# Fitting a nanobody to the aromatic face of a cold shock domain

The surface covered by this nanobody was a sheet of beta strands with exposed aromatic side chains, bordered by loops and charged residues. It belonged to a CSD (cold shock domain) containing protein from malvid plants, and the sequence used may be just one domain of that protein.

Target sequence: MSDSGDRVTGKVKWFTDQKGFGFITPDDGGEGVFIHQSSIRSDGFRSLGEGEEVEFIIESDGSRTKAANVTGPNGNPIQRTSR

Starting nanobody: QVKLQQSGGGLVQPGGSLRLSCAASESISGLYYMGWYRQAPGNQRELVATISSGGGTTYADSVKGRFTISRDNAKNTVYLQMNNLEPGDTAVYYCNLDVFSEDRPLDEYWGQGTQVTVSS

Predicted structure:
Amino acid sequence: MSDSGDRVTGKVKWFTDQKGFGFITPDDGGEGVFIHQSSIRSDGFRSLGEGEEVEFIIESDGSRTKAANVTGPNGNPIQRTSR
Amino acid sequence: QVKLQQSGGGLVQPGGSLRLSCAASESISGLYYMGWYRQAPGNQRELVATISSGGGTTYADSVKGRFTISRDNAKNTVYLQMNNLEPGDTAVYYCNLDVFSEDRPLDEYWGQGTQVTVSS
């Protein structure tokens, strides 16, 4: 069964800038979702902060799941270039 | 504690191929990334390729299309097939294993390093 195309909202549980990966807690109370920096849609640095609200698609990653097309709320790119 | 044993480096001519191996001393249950970083003299260590516990892969732009990371779960081993090597690929290659949970990162392991030299 394919669940692609449906965007899910959630909050970043943790993310390590040094290695570029972390975990997201879906707002609907579902299973935690793995996130790698390569899936972050950003206007600059591909990083996330603990507690940050995000939208994403859940994809299969072999025997597990991962987040894809990760943005901020309403599909907006993650904002990490402000100075 | 997990130990990472690397092998497969060496000297090769431009355009040649090498295959690096990294064997973990025990099976890794749970969530992890495993892969390769490299460091040339005078440079910062940079990511080359990773493979996740679920099988997903990533590659640095400089190696896409030339390098392939793969895994043999029965042997607890990851491989880096390096094709069409260039002098700029010369570096010490380090195997890395990051273990984590949904709650936090847990453990980080590094191999001993393997020299790859691309020279005529």

Nothing was tested at the bench, so all structures and binding effects here are computed predictions. Residues are numbered sequentially along each chain, without an antibody numbering scheme. Each candidate carried one mutation, chosen by a script, and was compared with the parent sequence, meaning the best design up to that point. The starting nanobody could not be placed reliably on the target.

## The CDR3 and CDR2 loops

The first candidate changed Pro105 to Leu in CDR3, and predicted affinity stayed about the same. Neither version settled into a trustworthy binding position, which left no contacts to compare. Proline was retained.

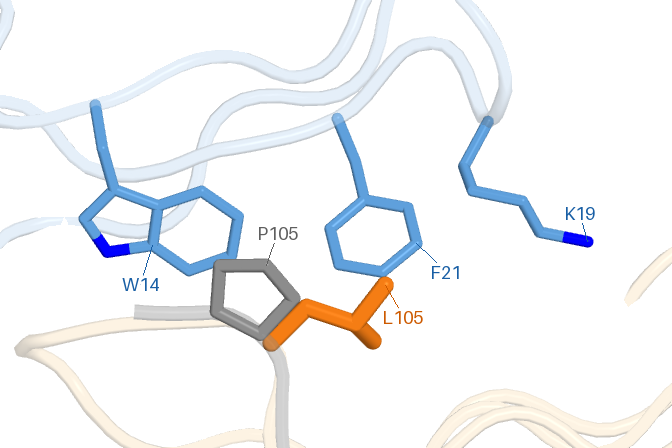
Pro105 to Leu, with the old side chain in gray, the new one in orange, and target residues Trp14, Lys19 and Phe21 in blue. Here and below, any dashes link polar atoms that lie close in one sampled model; the text follows the consensus of the predictions, so the two can differ.

Thr58 to Ile, in CDR2, gave a far better predicted binder and became the parent sequence. The complex was now well defined, with Ile58 resting against target His36. Isoleucine keeps threonine's branched shape but replaces the hydroxyl with hydrocarbon, which plausibly suited the histidine ring, though this contact alone may not explain so large a gain.

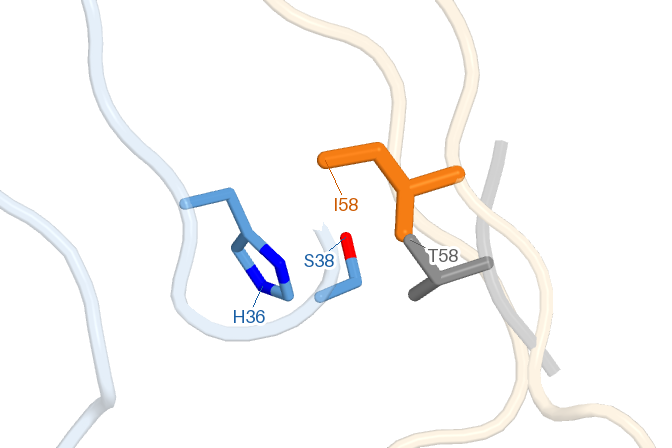
Thr58 to Ile beside target His36 and Ser38.

## Around target Arg64 and Asp61

With Leu31 to Arg in CDR1, predicted affinity was much lower. Leucine had packed against target Phe23, Phe34 and Arg64, whereas arginine lost Phe34 and brought its positive charge close to Arg64. Among other shifts, binder Glu102 lost its salt bridge to Arg64, and binder Tyr33 moved from target Phe21 to Phe34. Charge repulsion probably compounded the loss of a well-fitting hydrophobic side chain.

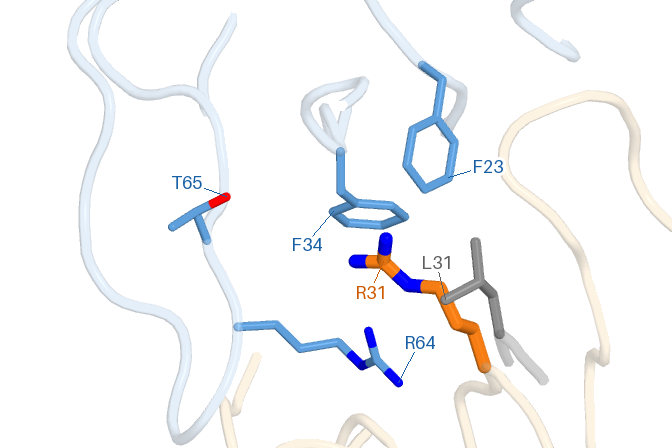
Leu31 to Arg among target Phe23, Phe34, Arg64 and Thr65.

Gly56 to Ser in CDR2 made a poorer predicted binder. Glycine had only grazed target Asp61, and serine formed a hydrogen bond to it, but a backbone hydrogen bond between binder Gly54 and target Ser63 disappeared. In this parent sequence, the new bond apparently did not pay for disturbing the loop.

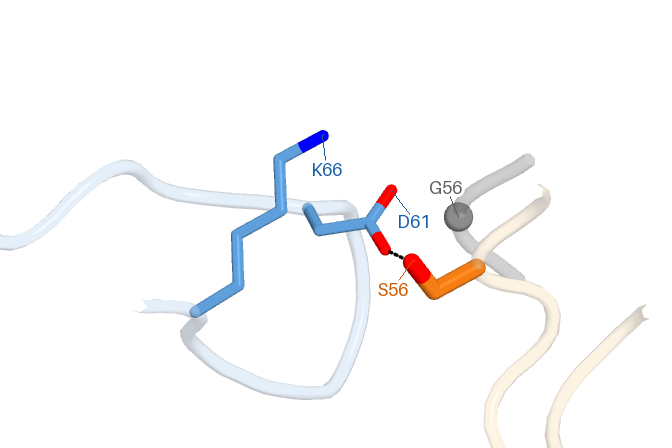
Gly56 to Ser near target Asp61 and Lys66.

## The aromatic patch and its rim

Changing Phe100 to Trp in CDR3 lowered predicted affinity sharply. The phenylalanine had nestled among target Trp14, Phe21, Phe23 and Phe34, and with tryptophan there was no dependable model of the complex. The larger ring system may have been too bulky for that space.

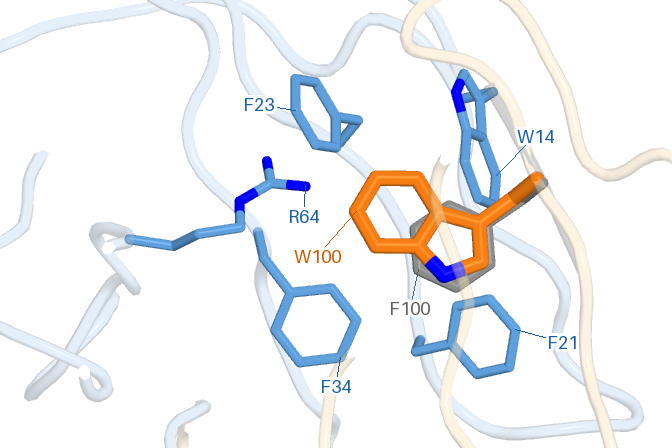
Phe100 to Trp with target Trp14, Phe21, Phe23, Phe34 and Arg64.

Pro105 to Leu, now tried with Ile58 present, produced a much poorer predicted binder. Both side chains lay against target Trp14, but the candidate lost the hydrogen bond from binder Ser52 to target Asp61 and the salt bridge from binder Glu102 to target Arg64. Proline's rigidity may have held CDR3 in a useful shape, something that would have counted for little before there was a defined interface to disrupt.

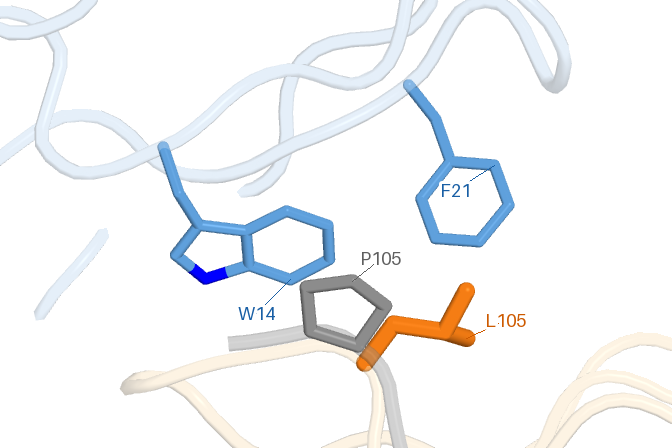
Pro105 to Leu next to target Trp14 and Phe21.

After Ser101 to Leu, also in CDR3, predicted affinity was far lower. Serine had made a hydrogen bond to target Trp14 through its backbone, and the leucine version could not be positioned with confidence. Leucine has the same backbone atoms, so its bulk or its effect on loop shape was the likelier problem.

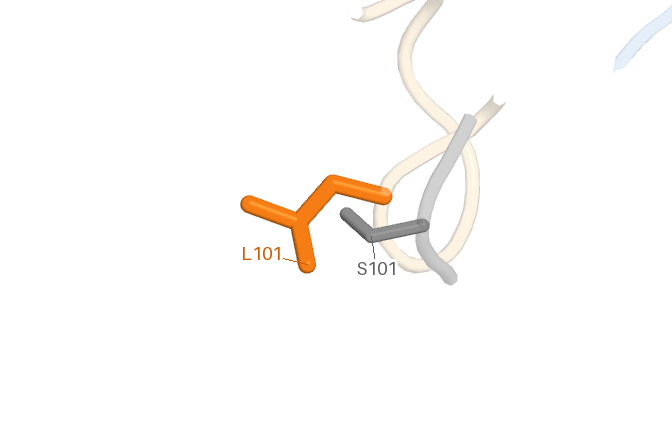
Ser101 to Leu laid onto the earlier design's pose, with no target residue near enough to draw.

Back in CDR1, Leu31 to Asp yielded a far poorer predicted binder. Aspartate formed a salt bridge with target Arg64 but gave up leucine's packing on Phe23, Phe34 and Arg64, while binder Glu102 lost its own bridge to that arginine. New contacts from binder Tyr33 to target Phe34 and from Glu102 to the backbone of target Gly32 did not compensate. Since both charges had fared badly, position 31 seemed to need a nonpolar side chain.

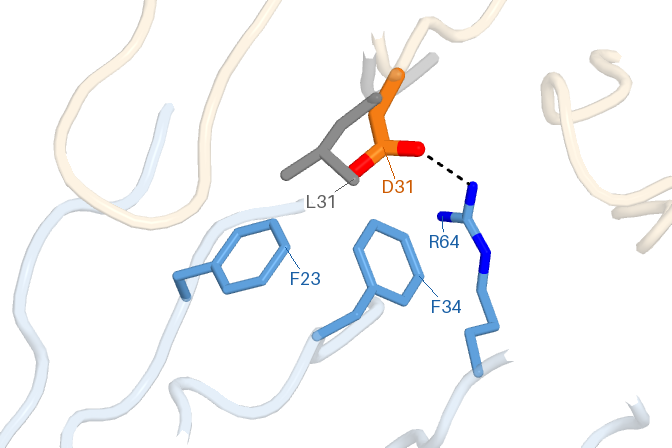
Leu31 to Asp facing target Phe23, Phe34 and Arg64.

Asp103 to Asn in CDR3 caused a large fall in predicted affinity. The aspartate had formed a salt bridge with target Lys13, and the candidate had no reliable binding position. Asparagine is almost the same size but neutral, which pointed to the charge as the important feature.

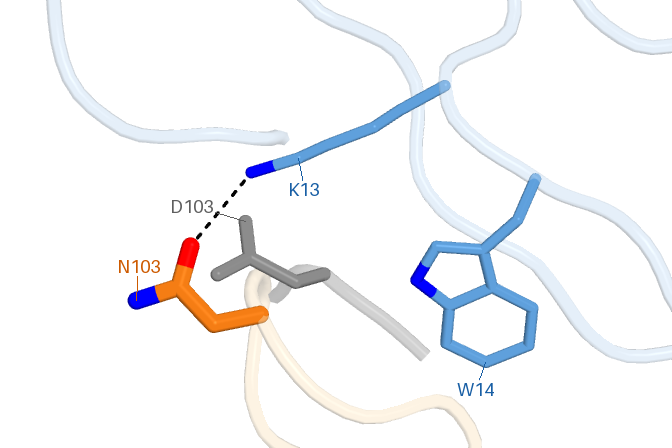
Asp103 to Asn beside target Lys13 and Trp14.

The candidate with Phe100 to Met was a much poorer predicted binder. Where phenylalanine had fitted into the target's aromatic cluster, methionine left the whole arrangement uncertain. Methionine is hydrophobic but flexible and has no ring. Taken with the tryptophan result, this suggested a need for a flat ring of about phenylalanine's size.

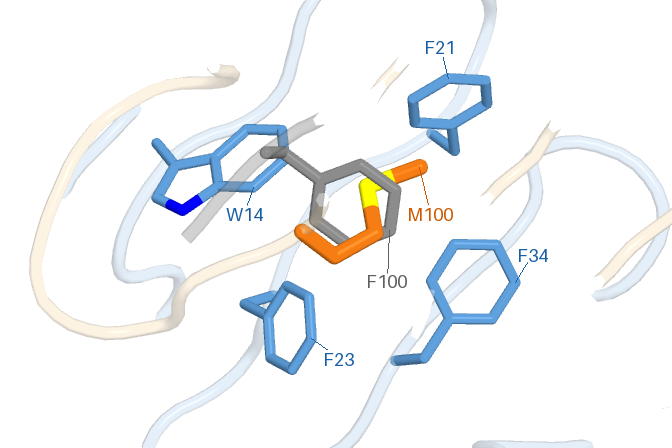
Phe100 to Met among target Trp14, Phe21, Phe23 and Phe34.

Asp103 to Ser left predicted affinity far below that of the parent sequence. A short, neutral side chain could not reproduce the salt bridge to target Lys13, and no convincing complex emerged. As with asparagine, the ability to form hydrogen bonds appeared to be no substitute for a negative charge.

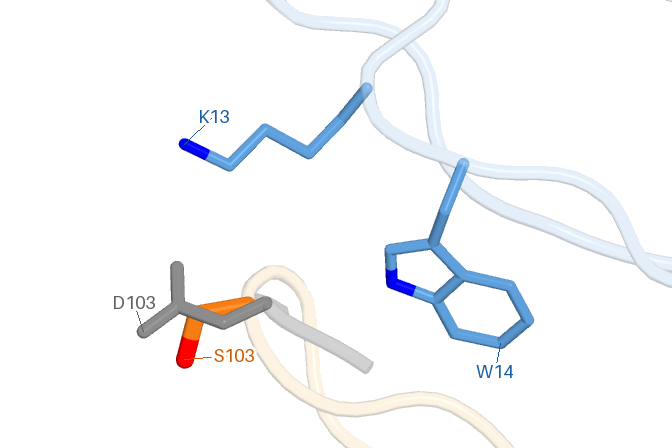
Asp103 to Ser with target Lys13 and Trp14.

Tyr33 to Leu in CDR1 raised predicted affinity and joined Ile58 in the parent sequence. Tyrosine had leaned on target Phe21, while leucine reached both Phe21 and Phe34, and binder Tyr37 gained packing against target Lys19. In exchange, binder Leu31 lost contact with Phe34 and binder Ser101 lost its backbone hydrogen bond to target Trp14. The smaller, branched side chain probably fitted more snugly against the phenylalanine rings.

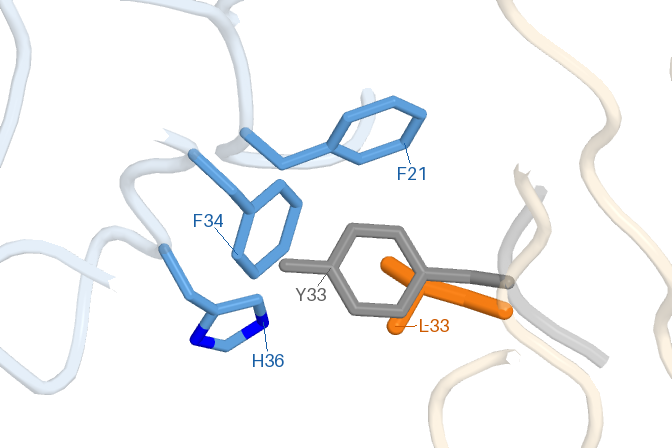
Tyr33 to Leu near target Phe21, Phe34 and His36.

## The polar edges at target Asp61 and Lys19

Gly56 to Ser, tried this time alongside Leu33, gave a better predicted binder and was carried forward. Where glycine had scarcely reached target Asp61, serine hydrogen bonded to it through both backbone and side chain, and also packed against target Lys66. Binder Gly54 again lost its backbone bond to target Ser63, but now found a replacement in Gly62. Farther away, binder Asp103 gained a backbone hydrogen bond to target Trp14, while binder Tyr37 and Asp98 lost packing on target Lys19.

Only position 33 distinguished this candidate from the earlier Ser56 one. Leu33 may have seated the nanobody so that CDR2 could accept serine and still pair with the target's backbone.

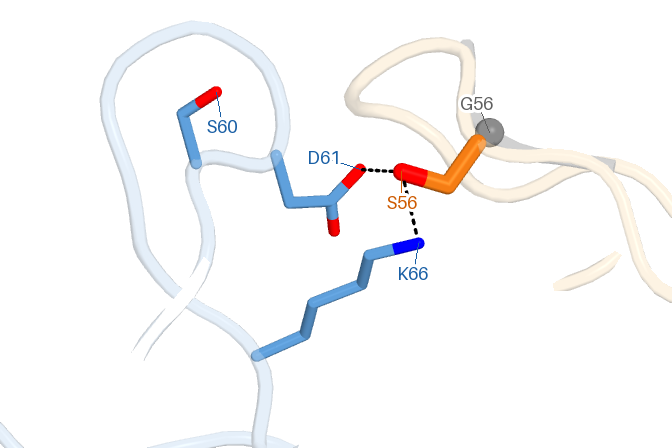
Gly56 to Ser with target Ser60, Asp61 and Lys66.

Asn96 to Asp, at the base of CDR3, left predicted affinity essentially unchanged, so asparagine stayed. Its hydrogen bond to target Lys19 became a salt bridge in the candidate, while framework residue Tyr37 traded its hydrogen bond to that lysine for packing. These changes may have cancelled out, especially as binder Asp98 already offered Lys19 a negative partner.

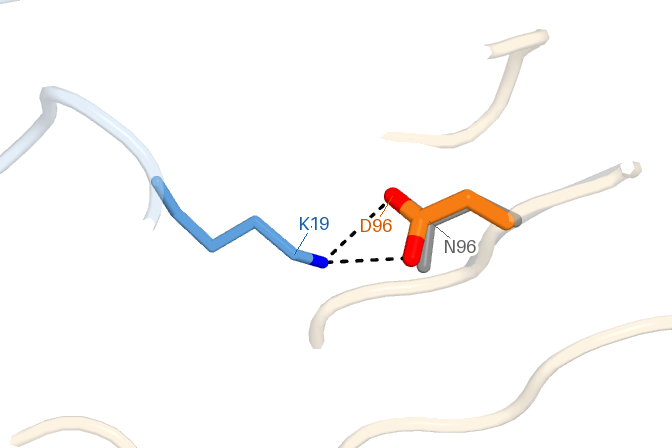
Asn96 to Asp beside target Lys19.

## CDR3 across the sheet

Glu102 to Tyr resulted in a far poorer predicted binder. Glutamate had formed a salt bridge with target Arg64, packed against Phe23 and Gly32, and made a backbone hydrogen bond to Trp14, although it sat near the like charge of target Glu31. With tyrosine, the nanobody's placement became unreliable. Losing the bridge and adding a bulky ring presumably outweighed any relief from repulsion.

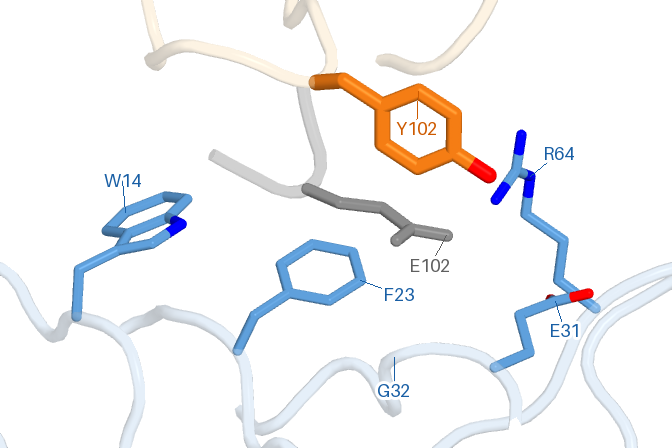
Glu102 to Tyr laid onto the earlier design's pose, with target Trp14, Phe23, Glu31, Gly32 and Arg64.

For Asp98 to Val, predicted affinity was much lower. Aspartate had paired with the charge of target Lys19 while touching Phe21, and the valine version gave no well-defined complex. A hydrophobic residue might look attractive beside a phenylalanine, but the salt bridge was probably worth more.

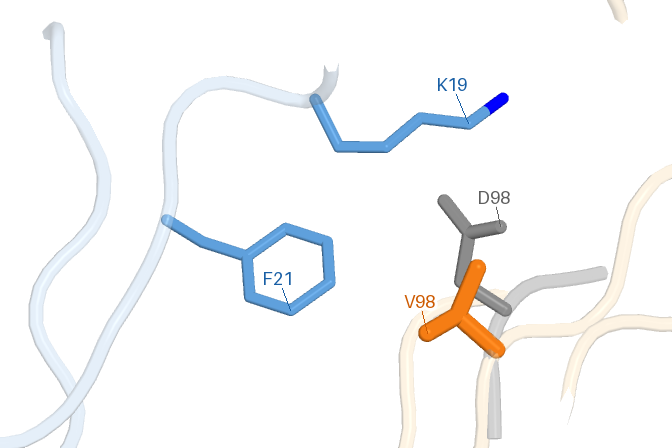
Asp98 to Val near target Lys19 and Phe21.

Ser101 to Thr made no appreciable difference to predicted affinity and was not adopted. Both residues only brushed target Trp14 and Phe23. Set against the leucine result in an earlier parent sequence, this suggested that the position tolerated small polar side chains but perhaps not larger, greasy ones.

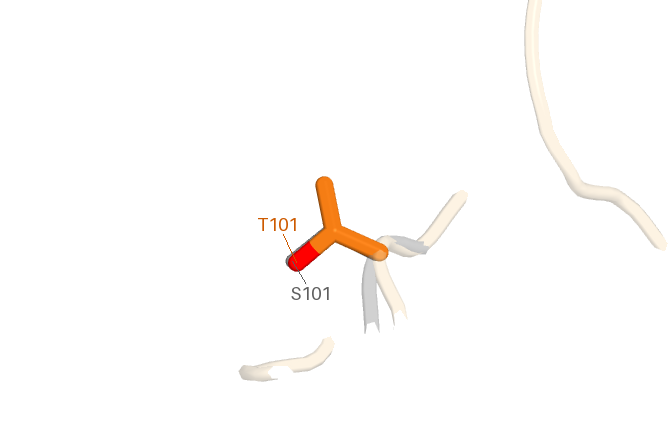
Ser101 to Thr, with no target residue close enough to be shown.

## CDR2 beside target Lys66

Ser56 to Phe gave a much poorer predicted binder. The ring packed against target Arg64 and Lys66, but serine's hydrogen bonding to Asp61 was gone. So were the bonds from binder Ser52 to target Asp61 and from binder Gly54 to target Gly62, along with the salt bridge between binder Glu102 and Arg64. The added bulk seemed to have pried apart a polar network that packing could not replace.

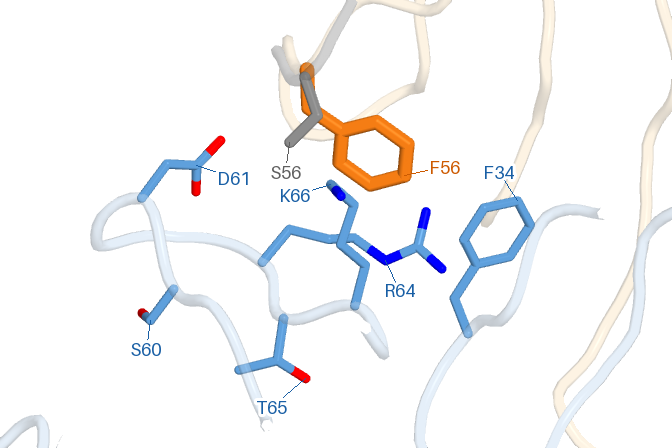
Ser56 to Phe among target Phe34, Ser60, Asp61, Arg64, Thr65 and Lys66.

## The interface as a whole

The best design combined Thr58 to Ile, Tyr33 to Leu and Gly56 to Ser. It was a far better predicted binder than the starting nanobody, and its interface was modelled with confidence.

Final sequence: QVKLQQSGGGLVQPGGSLRLSCAASESISGLYLMGWYRQAPGNQRELVATISSGGSTIYADSVKGRFTISRDNAKNTVYLQMNNLEPGDTAVYYCNLDVFSEDRPLDEYWGQGTQVTVSS

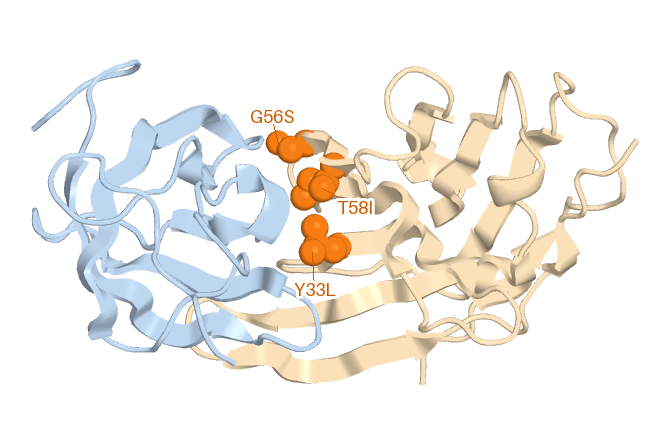
The whole final complex, with the target in pale blue, the binder in pale orange and the side chains that differ from the start as orange spheres.

At the centre of the interface, the predictions favored closely fitted hydrophobic side chains. Binder Phe100 sat among target Trp14, Phe21, Phe23 and Phe34, supported by leucines at binder positions 31 and 33. Binder Ile58 covered target His36, and a rigid Pro105 lay against target Trp14.

Around that core, they favored acidic CDR3 residues opposite the target's positive charges: Asp98 with Lys19, Glu102 with Arg64, and Asp103 with Lys13. Binder Tyr37, Asn96 and Glu108 also engaged Lys19, where a further acid brought no predicted gain. In CDR2, small residues (Ser52, Gly54 and Ser56) hydrogen bonded to target Asp61 and Gly62, although serine at 56 was favored only once Leu33 was in place.

The changes to avoid, by these predictions, were a charge at position 31, a larger or more flexible side chain at 100, bulk at 56 or 101, loss of the proline at 105, and removal of the acid at 98, 102 or 103.